# Fitting a nanobody to a mixed surface on a CS domain

The site posed a problem of mixed chemistry. Nonpolar side chains lay beside acidic residues and stretches of β-strand, so a binder had to cover greasy surface without stranding charges or backbone hydrogen-bonding groups. The target was a CS domain-containing protein from Stramenopiles, and the binder was a 123-residue nanobody.

Target sequence: MVATPRFHVTQDAAWVFVHVHVPFVRVSDMEFYVDNVDFTFFCKPYLLKLHFPHEVVDDELAKAVYDPNKENGTIVVHLPKKEPGQEFPDLDIPTSNGVSE

Starting nanobody: QVQLVESGGGLVQAGGSLRLSCAASGAIDNLYSVTWFRQAPGKEREFVAAVKWSNGRTTYLPSVKGRFTISRDNAKNTVYLQMSSLKPEDTAVYYCGGVDIYNIRLGRDADYWGQGTQVTVSS

The two are predicted to dock like this:
Amino acid sequence: MVATPRFHVTQDAAWVFVHVHVPFVRVSDMEFYVDNVDFTFFCKPYLLKLHFPHEVVDDELAKAVYDPNKENGTIVVHLPKKEPGQEFPDLDIPTSNGVSE
Amino acid sequence: QVQLVESGGGLVQAGGSLRLSCAASGAIDNLYSVTWFRQAPGKEREFVAAVKWSNGRTTYLPSVKGRFTISRDNAKNTVYLQMSSLKPEDTAVYYCGGVDIYNIRLGRDADYWGQGTQVTVSS
């Protein structure tokens, strides 16, 4: 069974931050992938797919930071923008599997 | 904390094989992945191969794919790097690095490091 997590997205000049609320997960099972503008996050049972308005980079600078004490478990995925300074409008618009906060 | 200890380095002729070991102990349930890196004198440390701790999925540097195999022995909490068809350009200090589940990074850094083991490939 796949569930859509609660999430929200923030940004600064160089980064997009995807805040995923994942209570009671086994974080060692977490995975994320980036393909240009398409982002996929999986951490059983949660699946999140987002389509960004501009490209993010899937290089080795991307990371996921886990805070077990924030809202019973939050993972923040840090994604570098391909073009630093590019404004990402409408970041909270979900795709088929996303639920915006 | 996680402790990582490498072994198995040595001198080998080109075309030969060598198996490196990385024994993990301590809070190993905090491991997301274990990665082999290498660093030749005067060069930056580079990613060689990684294995995800939970499911055994592997990733390789393209130049070693097909020649090197990374694997995990769950019973021994040990990660292996089986190296075959070795070339002089594989000469380096090989480091085992561990990525923590609290700060998951893909490929270039680690939270825990072993001491390194020297691999020298002679022509």

Every structure and outcome here was computed, and none came from an assay. Numbering ran sequentially along each chain, without an antibody numbering scheme. Each candidate was built on and compared with the reference, the best design up to that point.

## N103L/I104A/R108T

The N103L/I104A/R108T variant's predicted affinity fell sharply. In the reference's CDR3, N103 grazed target K63, A64 and V65, I104 rested on target M30 and made a backbone hydrogen bond with A64, and R108 formed a salt bridge with target E60. The candidate had no reliable pose, and no single replacement could be blamed.

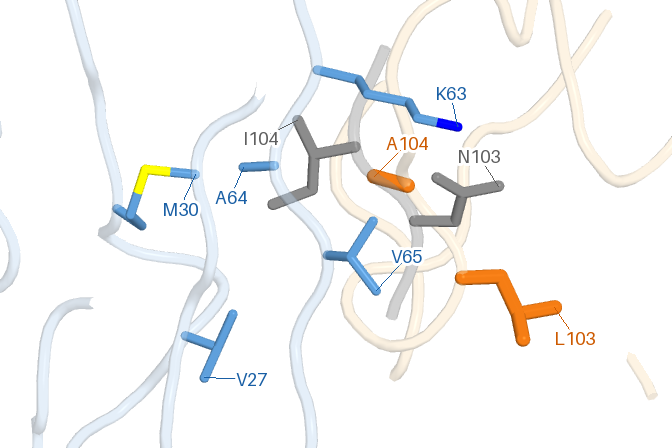
I104A and N103L overlaid on the earlier pose near target M30 and K63–V65, with old side chains gray, new ones orange and target residues blue. Each close-up shows one of several predicted models, with close polar atoms joined by dashes; the description keeps to bonds found in a majority of the models.

## G107N

With G107N, predicted recognition of the target was poorer than in the reference. The CDR3 glycine had only brushed target E60, whereas asparagine lay against D59 and E60 and hydrogen-bonded to the E60 backbone. The added contacts did not explain the loss, though the loop may have needed glycine's conformational freedom.

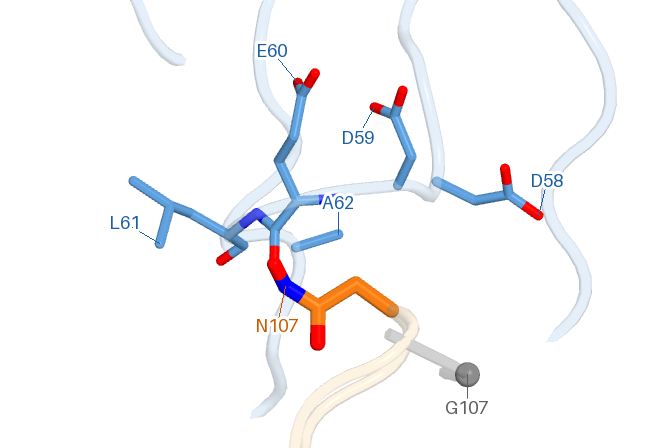
G107N beside target D58–A62, with the old binder overlaid on the new pose.

## Y32V/I104R/G107T

Modelled next, Y32V/I104R/G107T appeared to impair binding severely. Binder Y32, in CDR1, had leaned on target S28 and hydrogen-bonded to the M30 backbone, which valine's side chain could not do. The candidate also put a charge at nonpolar position 104 and a branched residue at 107. No dependable pose emerged to separate these effects.

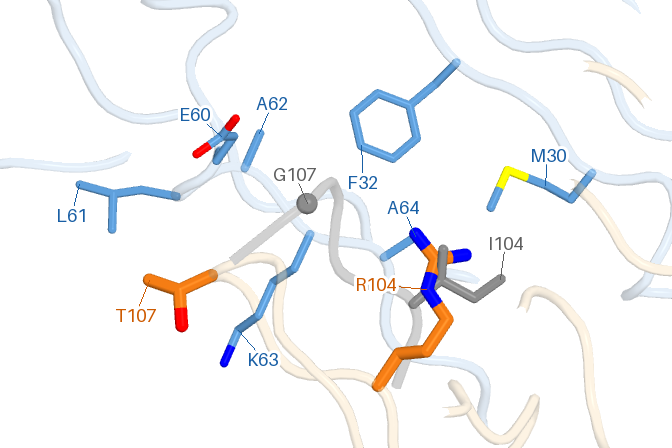
I104R and G107T overlaid on the earlier pose near target M30, F32 and E60–A64.

## Y32I/K52R/L106M

Introducing Y32I/K52R/L106M greatly decreased predicted affinity. Besides the CDR1 tyrosine, it altered CDR2's K52, which had bonded to the backbone of target D29 and M30 and paired with E31, and CDR3's L106, which had rested on target F32. Without a credible pose, the cause remained open.

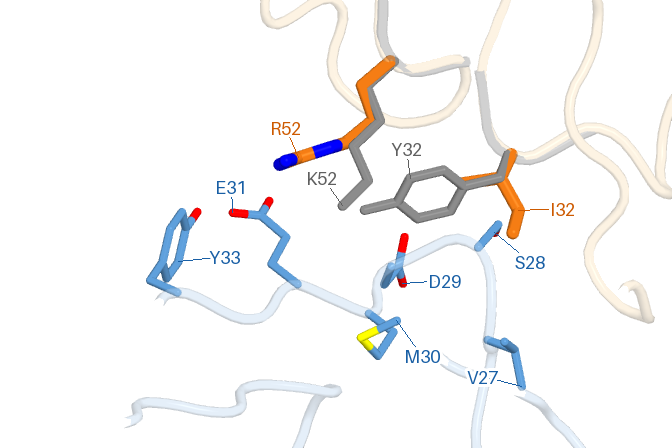
K52R and Y32I overlaid on the earlier pose near target V27–E31 and Y33.

## Y102N/I104L

With Y102N/I104L, affinity was expected to decrease. Binder Y102, in CDR3, had lain against target Y66 and P68 and shared a backbone hydrogen bond with Y66, whereas asparagine held no steady contact. L104 kept the A64 bond and touched target V27, F32 and A64. Losing the aromatic ring was a plausible cause, but was not isolated.

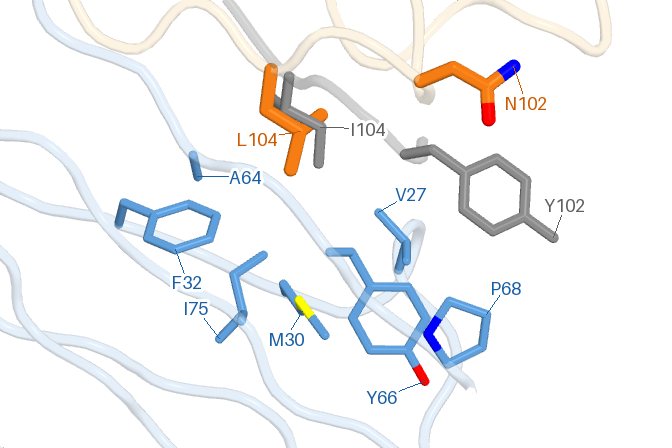
I104L and Y102N near target V27, M30, F32, A64, Y66 and P68.

## K52Y/N55R/L106I

For K52Y/N55R/L106I, the predicted effect on binding was unfavorable. Tyrosine at 52 lost lysine's backbone hydrogen bonds and its salt bridge to target E31. R55, replacing a marginal CDR2 contact, formed its own bridge to E31, while I106 kept target F32 and added A62 and K63. These gains apparently could not replace a well-placed cation at 52.

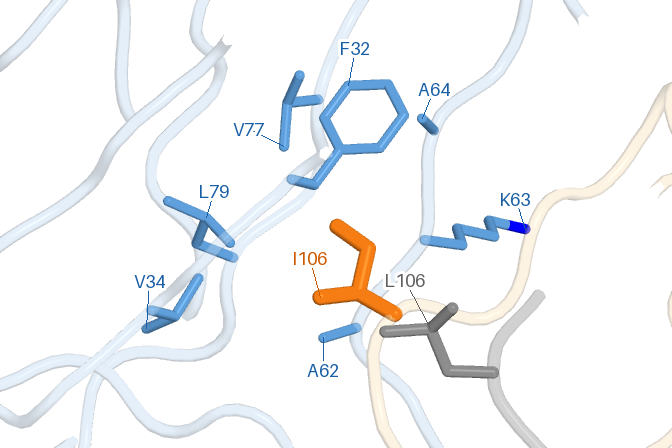
L106I among target F32, A62, K63 and A64.

## K52R/Y102S/R105Y

The K52R/Y102S/R105Y variant's computed affinity decreased. R52 retained the salt bridge to target E31 but bonded to the backbone of S28 instead of D29 and M30. Y105 touched target K63, as arginine had. S102 kept the backbone bond to target Y66 but no longer covered Y66 and P68, again suggesting that the ring mattered.

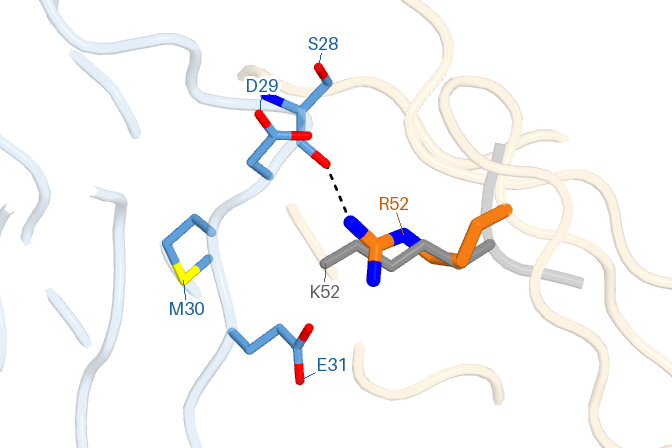
K52R beside target S28–E31.

## I28T/D109S

In the I28T/D109S variant, predicted recognition improved over the reference. Binder position 28, in CDR1, made no steady target contact either way. In CDR3, S109 settled against target E60, which aspartate had not, perhaps because a repulsion between like charges was gone. Binder I104 shifted from target M30 to F32, and L106 gained A62 and K63. The pair became the new reference, with credit undivided.

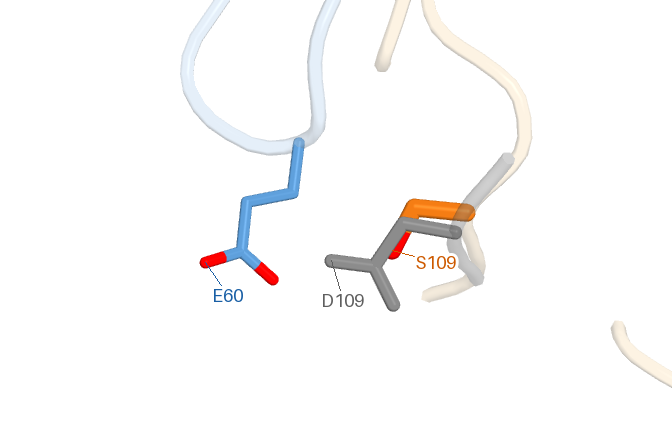
D109S beside target E60, with the old binder overlaid on the new pose.

## K52R/I101L/G107R

When K52R/I101L/G107R was modelled, it appeared to impair binding. R52 kept the salt bridge to target E31. In CDR3, L101 pressed on target V27 and S28, where isoleucine had only skimmed V27. R107 lay along target D58–E60 and formed a salt bridge with D58. The contacts did not account for the decline, although replacing G107 had once more accompanied a loss.

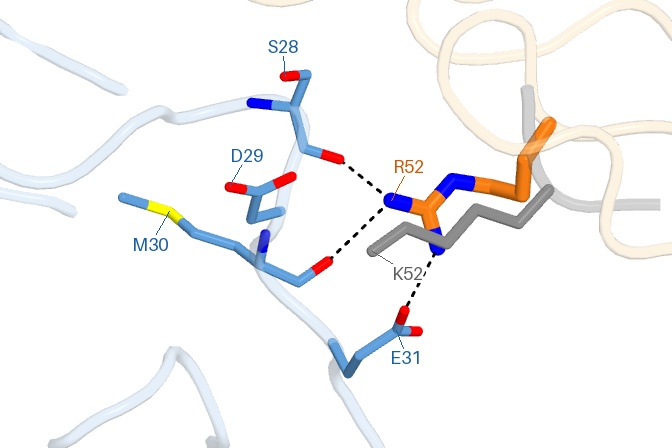
K52R near target S28, D29, M30 and E31.

## N55Q/R57M

Introducing N55Q/R57M left predicted affinity about unchanged. Q55 gained a hydrogen bond to target D29, while M57, also in CDR2, traded arginine's salt bridge with target E31 for simple packing. Either the effects offset each other or both were small. The reference was retained.

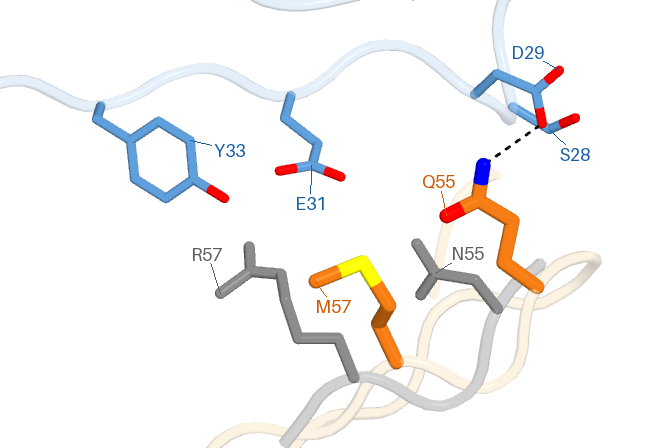
N55Q and R57M near target S28, D29, E31 and Y33.

## K52R

With K52R alone, affinity was expected to increase. Lysine had bonded to the backbone of target S28, D29 and M30. Arginine kept S28, M30 and the E31 salt bridge, while binder I101 gained packing on target V27 and L106 on A64. The broad guanidinium group may have spanned the carbonyls and carboxylate with better geometry. K52R was carried forward, and its success implicated I101L, G107R or both in the earlier loss on the same reference.

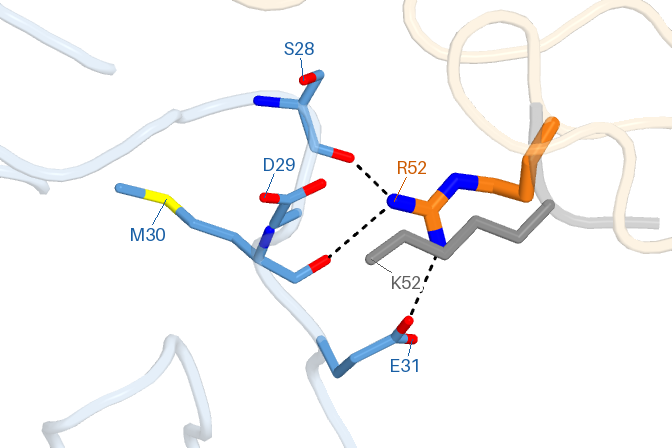
K52R alongside target S28–E31.

## L106G

For L106G, the predicted effect on binding was strongly unfavorable. Leucine had nestled among target F32, A62, K63 and A64 and made a backbone hydrogen bond with A62. Glycine scarcely reached A62, and binder I101, I104 and S109 lost their packing on target V27, F32 and E60, respectively. The leucine seemed to be a hydrophobic anchor that also positioned the rest of CDR3.

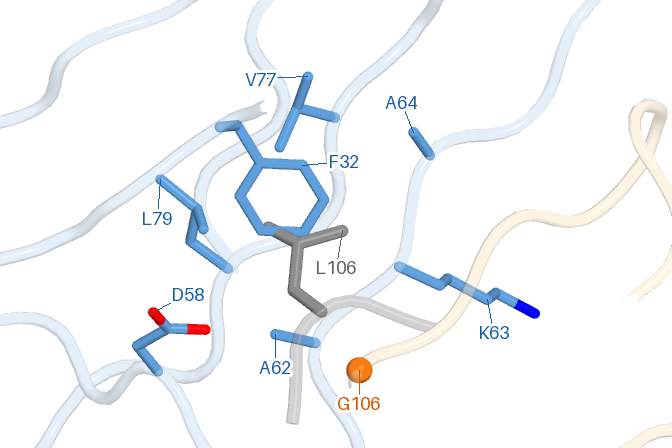
L106G near target F32, A62, K63 and A64.

## R108P

The R108P variant's predicted affinity increased. Binder R108 had by then lost its steady target contact, and proline only grazed target D58–E60. Such light contact explained little, but proline may have stiffened CDR3 in a suitable shape. This candidate became the reference.

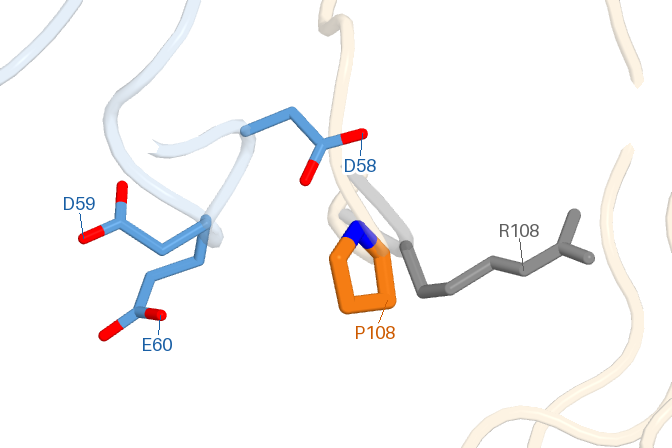
R108P beside target D58, D59 and E60.

## Y32W/S54Q/I101V

With Y32W/S54Q/I101V, predicted recognition was better than in the reference. Binder W32 gave up tyrosine's contact with target S28 and hydrogen bond to M30, and lay instead on target M30 and F32. Q54, in CDR2, still touched target S28 but lost serine's hydrogen bonds, and V101 kept V27 while releasing S28. Covering nonpolar surface with the larger ring could have outweighed those losses, though tryptophan was never tested alone. All three replacements were kept.

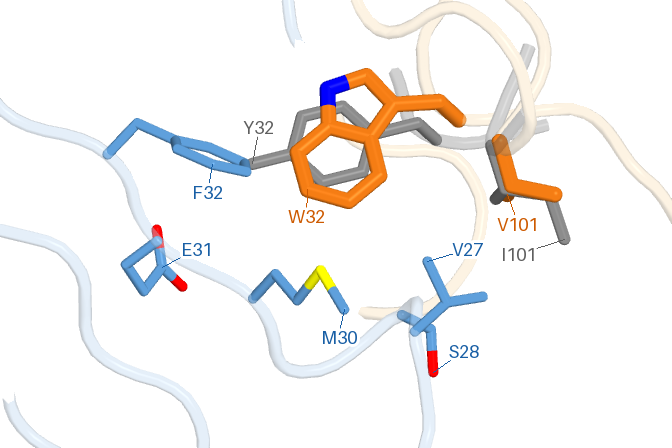
Y32W and I101V near target V27, S28, M30, E31 and F32.

## N103R

In the model, N103R appeared to impair binding severely. Asparagine had only lightly touched target K63–V65, yet the arginine variant had no trustworthy pose. The contacts did not explain this. Since the candidate containing N103L had also fared badly, the small polar residue may have supported the loop's shape.

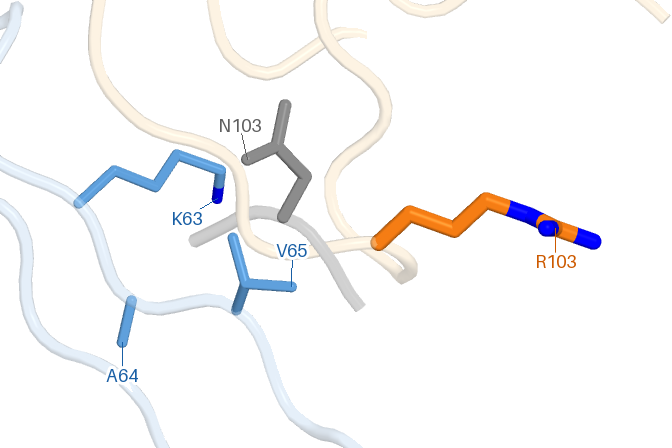
N103R beside target K63, A64 and V65.

## N55V/V101H/I104T

Introducing N55V/V101H/I104T sharply decreased predicted affinity. Binder N55 had been peripheral, but V101 had covered target V27, and I104 had rested on target F32 while bonding to the A64 backbone. Making both nonpolar contacts more polar was a plausible cause, although no reliable pose was available to check it.

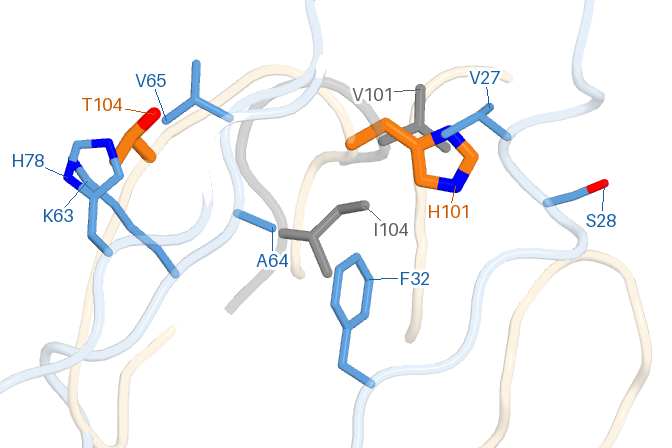
I104T and V101H overlaid on the earlier pose near target V27, S28, F32 and K63–V65.

## Y102G

With Y102G, affinity was expected to decrease. Glycine lost both the packing on target Y66 and P68 and the backbone bond to Y66, leaving only faint contact with A64–Y66. This single replacement agreed with the asparagine and serine candidates in pointing to the tyrosine's value. The reference stood.

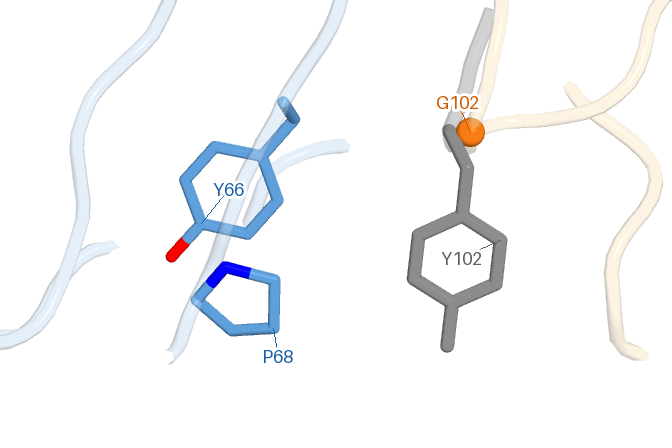
Y102G near target Y66 and P68.

## The resulting design and what the predictions favored

The best design carried I28T/Y32W/K52R/S54Q/I101V/R108P/D109S. Its predicted binding was far better than that of the start, and its interface was modelled with confidence.

Final nanobody: QVQLVESGGGLVQAGGSLRLSCAASGATDNLWSVTWFRQAPGKEREFVAAVRWQNGRTTYLPSVKGRFTISRDNAKNTVYLQMSSLKPEDTAVYYCGGVDVYNIRLGPSADYWGQGTQVTVSS

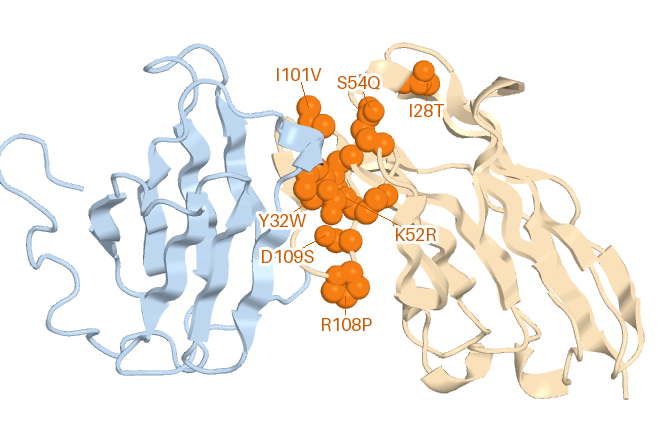
The final complex, with the target pale blue, the binder pale orange and side chains that differ from the start as orange spheres.

The predictions favored a CDR3 that made backbone hydrogen bonds to target A62, A64 and Y66 while laying nonpolar side chains over the neighboring surface. Single replacements supported a bulky aliphatic residue at binder 106, against target F32, and an aromatic ring at 102, against target Y66 and P68. Evidence from combinations favored isoleucine at 104, a compact hydrophobe at 101 facing target V27, and a large aromatic at 32 over target M30 and F32.

On the polar side, the predictions favored a cation at binder 52, preferably arginine, bridging target E31 and the nearby backbone. Positions 55 and 57 seemed more tolerant. Beside the target's acidic loop, the best design had glycine at 107, proline at 108 and neutral serine at 109. The changes to avoid were stripping the side chains from 102 or 106, enlarging N103 or G107, and probably making 104 small or polar. New salt bridges alone were no guarantee of better predicted binding.